Researcher: A lone tryptophan stands out among the many charged residues of this site, which lies on a PIN family toxin from a Burkholderiales toxin-antitoxin system.

The target sequence is: MTPLPHDPPPAEAGEANPPPDPAPLRAVIDTQLLLDWLVFDEPAAAPWVQALIAGRLRWLASPWMQQECERTLRRSVLQRWSPDPQRVAQAWSIWAELHAEAPPQPRLRSRDPDDQAFLDLALACGADALLTRDRDLLVLRKRAAALGLWIGPPQQHPALRDAARP

The starting design, a minibinder of 67 residues, is: SNEAEIALYGWVKKIAREKGDSGLMEKFGKLIEKAKTDKEIQKKIEDLLENKTDEEVLAALKELAKQ

Modelled complex:
Amino acid sequence: MTPLPHDPPPAEAGEANPPPDPAPLRAVIDTQLLLDWLVFDEPAAAPWVQALIAGRLRWLASPWMQQECERTLRRSVLQRWSPDPQRVAQAWSIWAELHAEAPPQPRLRSRDPDDQAFLDLALACGADALLTRDRDLLVLRKRAAALGLWIGPPQQHPALRDAARP
Amino acid sequence: SNEAEIALYGWVKKIAREKGDSGLMEKFGKLIEKAKTDKEIQKKIEDLLENKTDEEVLAALKELAKQ
């Protein structure tokens, strides 16, 4: 892995050791982004999927979120893409970090009840981010930021942006 | 999130990429947003994506976007 262009060169004899790699970003990931990756093969998903595979992103999830993804995958409207349930299940098995269902978190409420489980887990786990492109979640950005939770699309997160873009 | 909205978004991104027409997301953005909650729009999108070719879907979405 090439060092970032703004970093000083790696330490040489007589200098301090290079800084350790940043801690992985701990994020809850909305179902729509998983479908971008595993069903739509959306090229814009590649940077955050690469971060996941490299261990720079930890995917925090709950069994309810897995079931929601599986239910969505079976909807007739998605059959146009011939989704592969085994590929999706394998991704969950390999990459998802499953946590117990979070109790309701009153500090942030979405107007869409199906989105609430994502907020609940993110707050209960103290996640760094909730990754989504859903406007019902995005309207909560400012309030979430006050609680230490970044909400937004992965293309806008500094840890997940393409390194080639300033 | 609604499955019709998600599927429409994915479809529009695919078509925009295939045709080299980056403006399609803007053109259909209001329709994608309506698909989150408008059940008549949801049903129309579901019927199109289940039953029609990409060219037929594109033509129908252009008509829906005029409304």

How do the two fit together?

Modeller: Every structure and binding effect discussed here is a computed prediction, not a measurement. The binder's first helix lies across the site, with Ile6 against target Gln32, Leu35 and Phe40, and with Ala7 and Trp11 against that tryptophan, target Trp81. Its second helix meets target Asp134, Arg135 and Asp136, while its third runs along the target from Arg75 to Arg80. Each mutant is compared with the parent sequence, meaning the best design so far.

Researcher: What does Y9R do in the binder's first helix?

Modeller: It ranks far lower, so the parent sequence stays. Binder Tyr9 rests against target Arg133, and an arginine in its place could bring two positive charges together. That is only an inference, because the mutant cannot be placed reliably on the target.

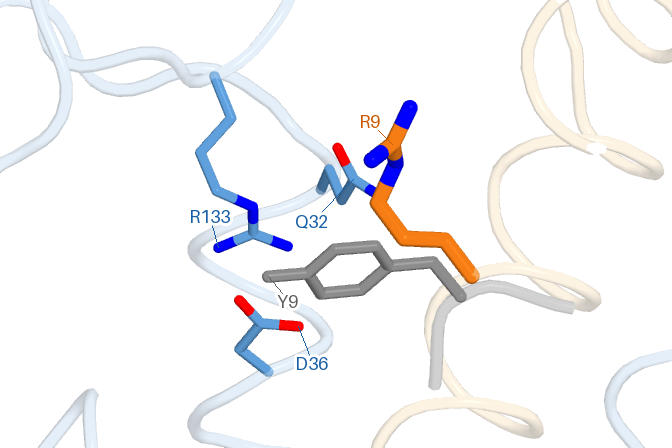
Y9R near target Gln32, Asp36 and Arg133, with the old side chain in gray, the new one in orange and target residues in blue. Dashes in these pictures mark polar contacts in a single prediction; only those that persist from model to model count as bonds in the text.

Researcher: What about S1R+W11F, at the binder's N-terminus and in its first helix?

Modeller: This mutant is a better predicted binder and becomes the parent sequence. Binder Ser1 offers just a backbone hydrogen bond to target Asp112. Arg1 keeps it, forms salt bridges with target Asp30, Glu68, Asp115 and Asp134, and lies against Asp114, Asp115 and Phe118. A long, positive side chain suits such an acidic pocket. Binder Phe11 retains the contact that Trp11 has with target Trp81 but gives up Arg80. The arginine has the more obvious chemical case, but the effects of the two changes cannot be separated.

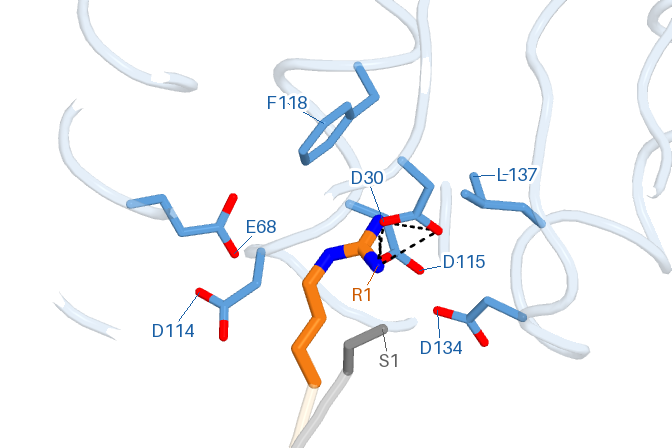
S1R among target Asp30, Glu68, Asp114, Asp115, Phe118 and Asp134.

Researcher: With those changes in place, how does Y9R fare?

Modeller: It is predicted to bind far more weakly and is dropped. The packing of binder Tyr9 against target Arg133 gives way to a close approach between two arginines, which points to charge repulsion.

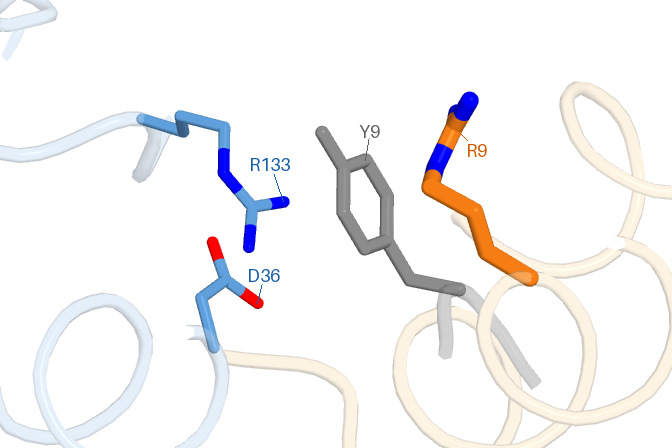
Y9R beside target Asp36 and Arg133.

Researcher: And Y9D at the same position?

Modeller: That ranks higher and is carried forward. Where the tyrosine simply leans on target Arg133, binder Asp9 forms a salt bridge with it and a hydrogen bond to target Gln32. These probably outweigh the cost of sitting near the negative target Asp36. Elsewhere, binder Lys13 switches its salt bridge from target Glu42 to Asp36 and comes close to the positive Arg133, while binder Arg1 loses touch with target Asp114.

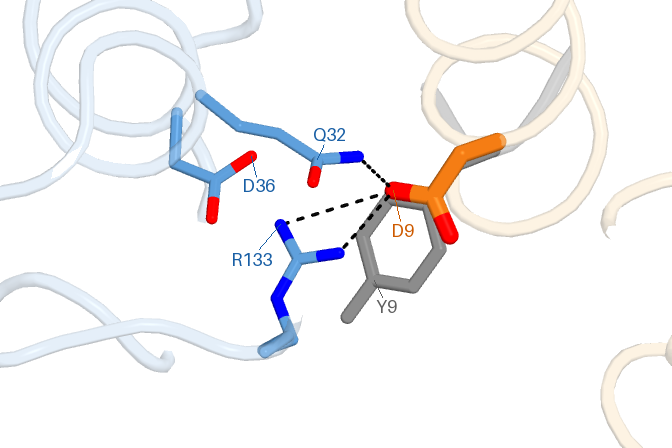
Y9D with target Gln32, Asp36 and Arg133.

Researcher: What comes of A7L+K36N, in the binder's first and second helices?

Modeller: It is a far poorer predicted binder, and neither change is kept. In the parent sequence, Ala7 fits against target Val77 and Trp81, and Lys36 forms salt bridges with target Asp112, Asp134 and Asp136. The mutant has no dependable bound arrangement, so its contacts are unknown. Leucine may crowd a tight space, neutral asparagine may forfeit the charge pairing, or both.

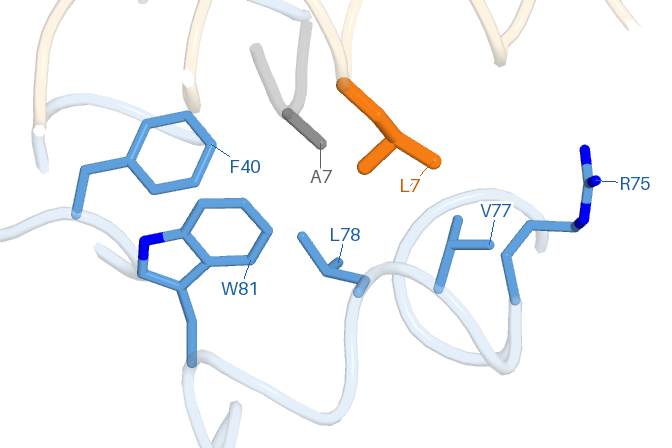
A7L amid target Phe40, Arg75, Val77, Leu78 and Trp81.

Researcher: How about A7R alone?

Modeller: It ranks far lower and is set aside. The predictions again fail to settle on a placement. Since only binder Ala7 changes, a reasonable reading is that the space beside target Val77 and Trp81 suits a small, nonpolar side chain, though there are no reliable new contacts to confirm it.

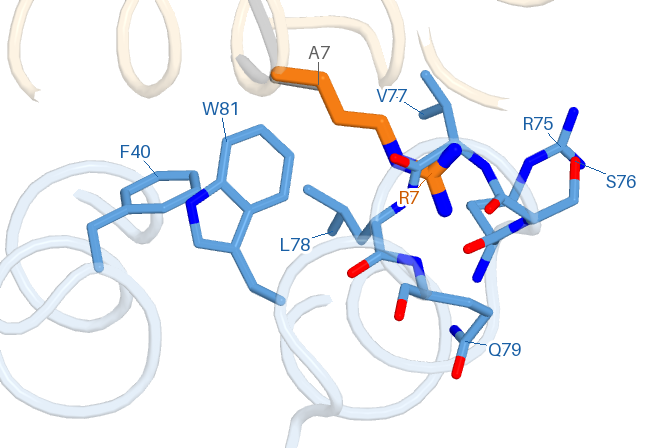
A7R laid onto the pose of the parent sequence, near target Phe40, Arg75, Val77, Leu78 and Trp81.

Researcher: What happens with E5Q+G10Q, both in the binder's first helix?

Modeller: The mutant is predicted to bind more tightly and takes over as the parent sequence. Binder Gly10 only grazes target Phe40 and Trp81, whereas Gln10 lies against both rings and hydrogen bonds to target Glu42. Glutamine has the length to fill a gap and a polar tip to meet a partner beyond it. Binder position 5 makes no lasting contact with either side chain, so Gln10 is the likelier contributor, although no mutant isolates it.

Binder Glu46 also gains a salt bridge with target Arg75, and binder Glu50 a hydrogen bond to the backbone of target Val77. Target Asp36 is no longer close to binder Asp9 or paired with binder Lys13.

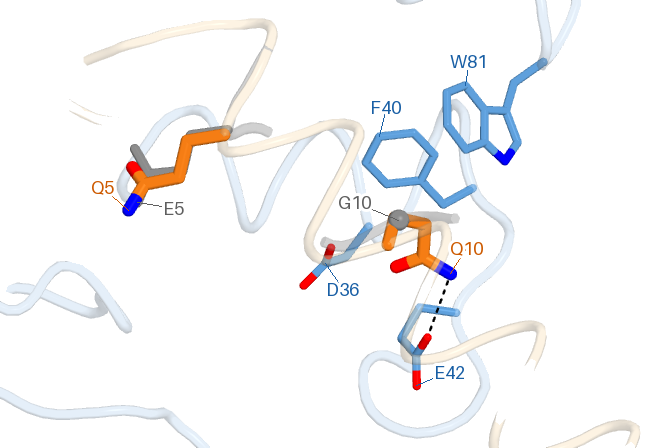
E5Q+G10Q, shown with target Asp36, Phe40, Glu42 and Trp81.

Researcher: Where does D9R+I45V land, with its second change in the binder's third helix?

Modeller: It ranks lower, so the parent sequence stands. Binder Asp9's hydrogen bond to target Gln32 and salt bridge with Arg133 are replaced by a positive charge next to that arginine. Binder Arg1 also loses its salt bridge with target Glu68 and its backbone bond to Asp112. Neither isoleucine nor valine at binder position 45 touches the target consistently.

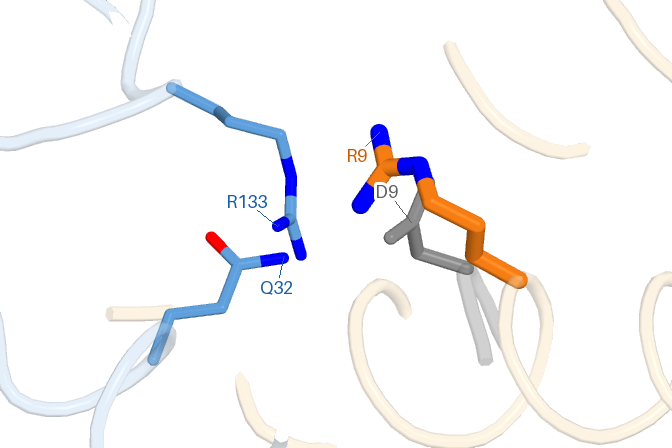
The D9R change of D9R+I45V, with target Gln32 and Arg133.

Researcher: And D9R by itself?

Modeller: Predicted binding is far weaker, and the change is rejected. Binder Arg9 merely brushes target Gln32 and cannot replace the salt bridge with Arg133. Binder Arg1 loses its hold on target Asp112 and Phe118, as does binder Arg17 on target Pro43. The contacts do not explain why the drop is smaller when I45V is present.

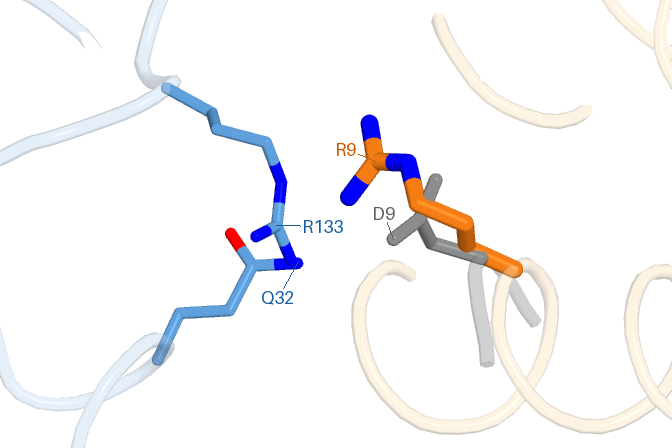
D9R alone, beside target Gln32 and Arg133.

Researcher: What about D9R+E40K, which reverses charges in the binder's first and third helices?

Modeller: This is a far poorer predicted binder than the parent sequence, which stays. Binder Arg9 preserves the hydrogen bond to target Gln32, but faces Arg133 with a like charge, so that bond appears insufficient. Binder Arg1 again lets go of target Asp112 and Phe118, and binder Arg17 of target Pro43. Binder position 40 has no regular partner on the target before or after.

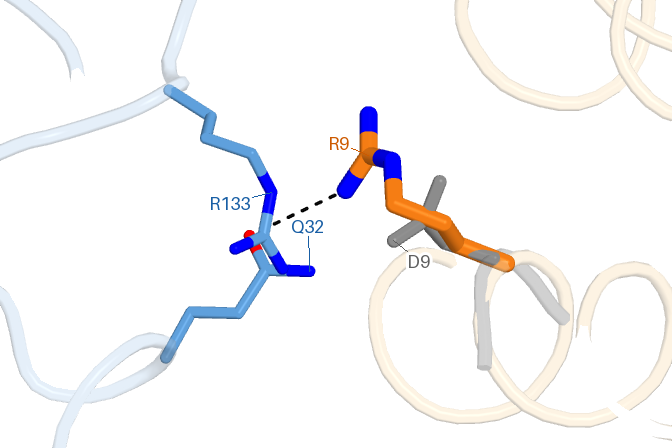
The D9R change of D9R+E40K, with target Gln32 and Arg133.

Researcher: How does L49Y do in the binder's third helix?

Modeller: It ranks far lower and is not kept. Binder Leu49 sits against target Val77 and Arg80, with a backbone hydrogen bond to Arg80. Tyr49 touches both and reaches target Trp81, but that bond disappears. Binder Gln10 meanwhile comes off Trp81 and trades its hydrogen bond to target Glu42 for one to Asp36, and binder Asp9 loses target Gln32. The larger ring seems to gain its contact by disturbing its neighbours.

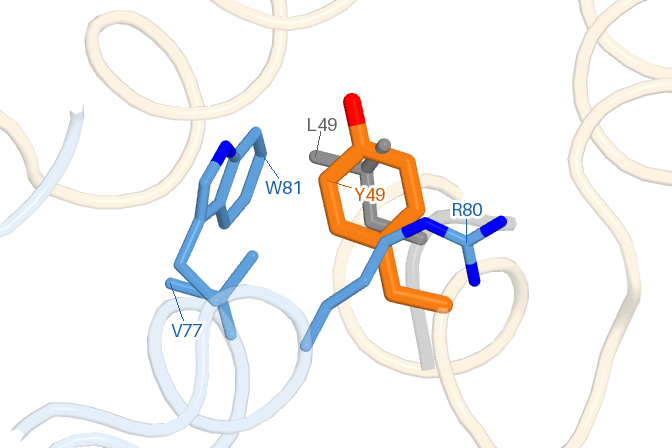
L49Y with target Val77, Arg80 and Trp81.

Researcher: What does K19R do, farther along the binder's first helix?

Modeller: It ranks about the same, leaving the parent sequence in place. Neither Lys19 nor Arg19 engages the target steadily, and the charge is conserved. Binder Asp9 loses its hydrogen bond to target Gln32, which suggests that this bond is not decisive.

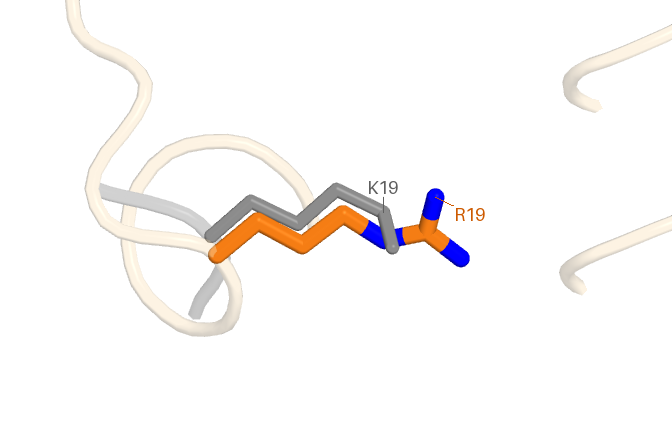
K19R, with no target residue near enough to be drawn.

Researcher: And E40K on its own?

Modeller: Predicted binding is essentially unchanged, and the parent sequence keeps Glu40. Neither side chain makes a persistent contact with the target. This points to D9R as the source of the loss in D9R+E40K.

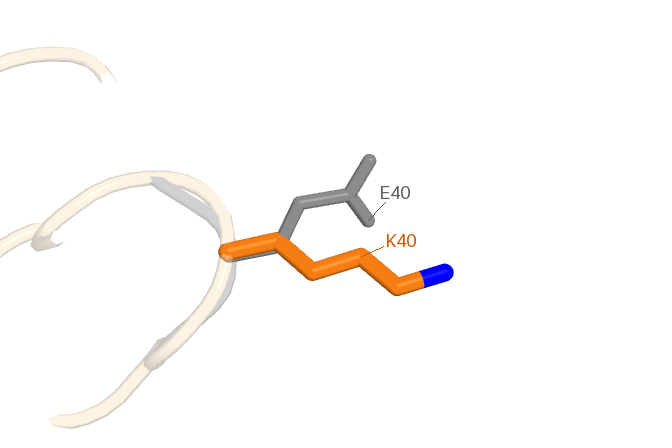
E40K, with no target residue close enough to show.

Researcher: What is the result for D9R+K19R?

Modeller: It is predicted to bind far more weakly and is discarded. Binder Arg9 gives up the aspartate's bonds to target Gln32 and Arg133 and puts its charge beside the latter, while binder position 19 remains unengaged. Binder Arg1 loses its backbone bond to target Asp112, and binder Glu50 its packing against target Val77. The outcome matches that of D9R alone.

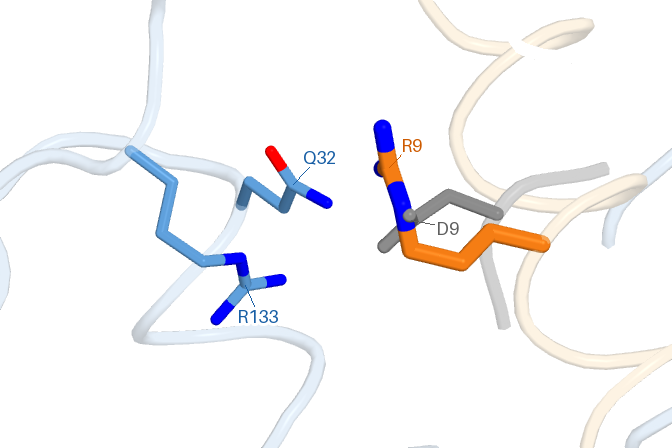
The D9R change of D9R+K19R, near target Gln32 and Arg133.

Researcher: How about D9R+I15M, both in the binder's first helix?

Modeller: That mutant ranks far lower, so neither change is adopted. Likely repulsion from target Arg133 again replaces binder Asp9's bonds, and neither Ile15 nor Met15 holds a contact with the target. Binder Arg1 loses its bond to target Asp112, and binder Glu50 loses both its packing and its hydrogen bond with target Val77.

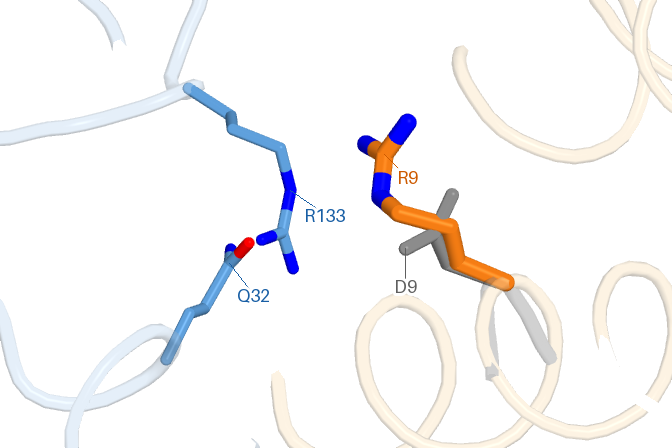
The D9R change of D9R+I15M, beside target Gln32 and Arg133.

Researcher: And D9R+S22P, which puts a proline in the binder's second helix?

Modeller: It is a far poorer predicted binder, and the parent sequence holds. Binder Arg9 keeps the hydrogen bond to target Gln32, but the salt bridge with Arg133 becomes a meeting of like charges. Binder Arg1 loses target Asp112 and Phe118, and binder Lys36 no longer rests against Asp112. Binder position 22 has no stable target contact either way. Proline can strain a helix, but D9R alone gives a large drop.

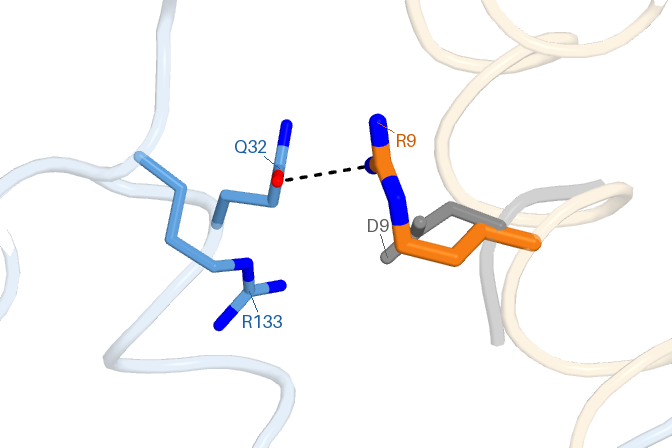
The D9R change of D9R+S22P, with target Gln32 and Arg133.

Researcher: What follows from K13D+K52N, in the binder's first helix and the loop after its third?

Modeller: It is predicted to bind more weakly and is not carried forward. Binder Lys13 is near the positive target Arg133, while Asp13 is near the negative target Glu42, so one charge conflict replaces another. Binder Asn52 keeps the backbone hydrogen bond that Lys52 makes to target Arg80, and binder Glu33 slips off target Arg135. Asp13 is the more plausible cause, though the pair leaves that open.

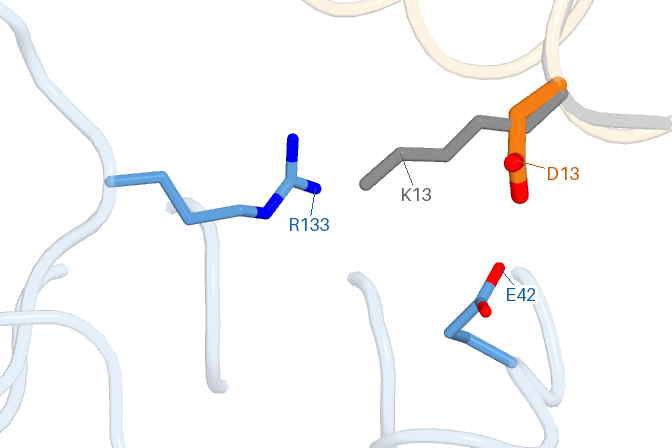
K13D with target Glu42 and Arg133.

Researcher: What does F11T do in the binder's first helix?

Modeller: It ranks far lower, so Phe11 stays. Threonine still touches target Trp81, but a small, polar side chain probably covers that ring less well than an aromatic one. Packing is also lost between binder Glu33 and target Arg135, and between binder Lys36 and target Asp112. Binder Asp9 loses its hydrogen bond to target Gln32, while binder Gln10 gains one to target Asp36.

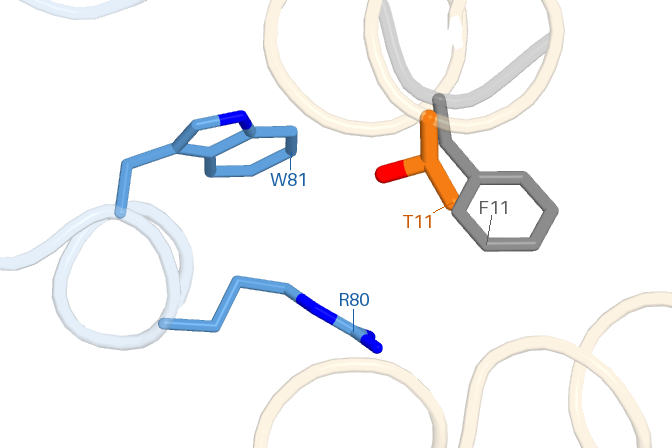
F11T beside target Arg80 and Trp81.

Researcher: Which design comes out best overall?

Modeller: The one carrying S1R+E5Q+Y9D+G10Q+W11F. It ranks far higher than the starting design, and its interface is predicted with confidence.

Its sequence is: RNEAQIALDQFVKKIAREKGDSGLMEKFGKLIEKAKTDKEIQKKIEDLLENKTDEEVLAALKELAKQ

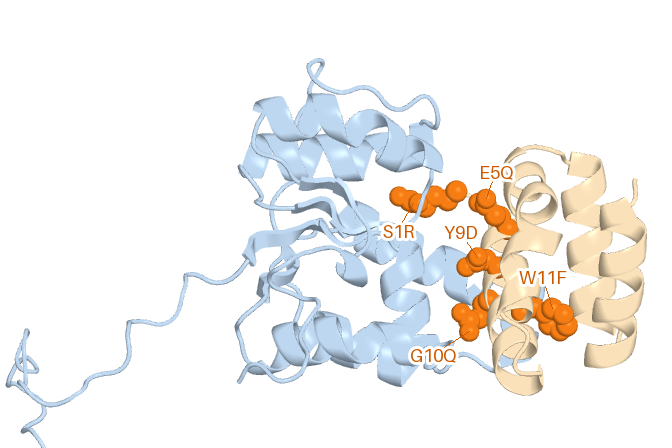
The whole final complex, with the target in pale blue, the binder in pale orange and the side chains that differ from the start as orange spheres.

Researcher: So what does this target want from a binder?

Modeller: The predictions favor charges matched to each patch. The target's acidic cluster around Asp115 takes long, positive side chains, binder Arg1 and Lys36, though neither is changed in isolation. Facing target Arg133, binder position 9 does better with aspartate than tyrosine, and poorly with arginine.

Around target Trp81, they favor a close fit from the binder: small Ala7, Gln10 with its polar tip, aromatic Phe11 and aliphatic Leu49. Binder Ile6 covers target Leu35 and Phe40, binder Glu3, Glu46 and Asp54 pair with target Arg75 or Arg80, and binder Arg17 pairs with target Glu42, although no mutant tests these positions.

The predicted liabilities are arginine at binder position 7 or 9, tyrosine at 49 and threonine at 11. The changes at binder positions 19 and 40, away from the interface, make little predicted difference.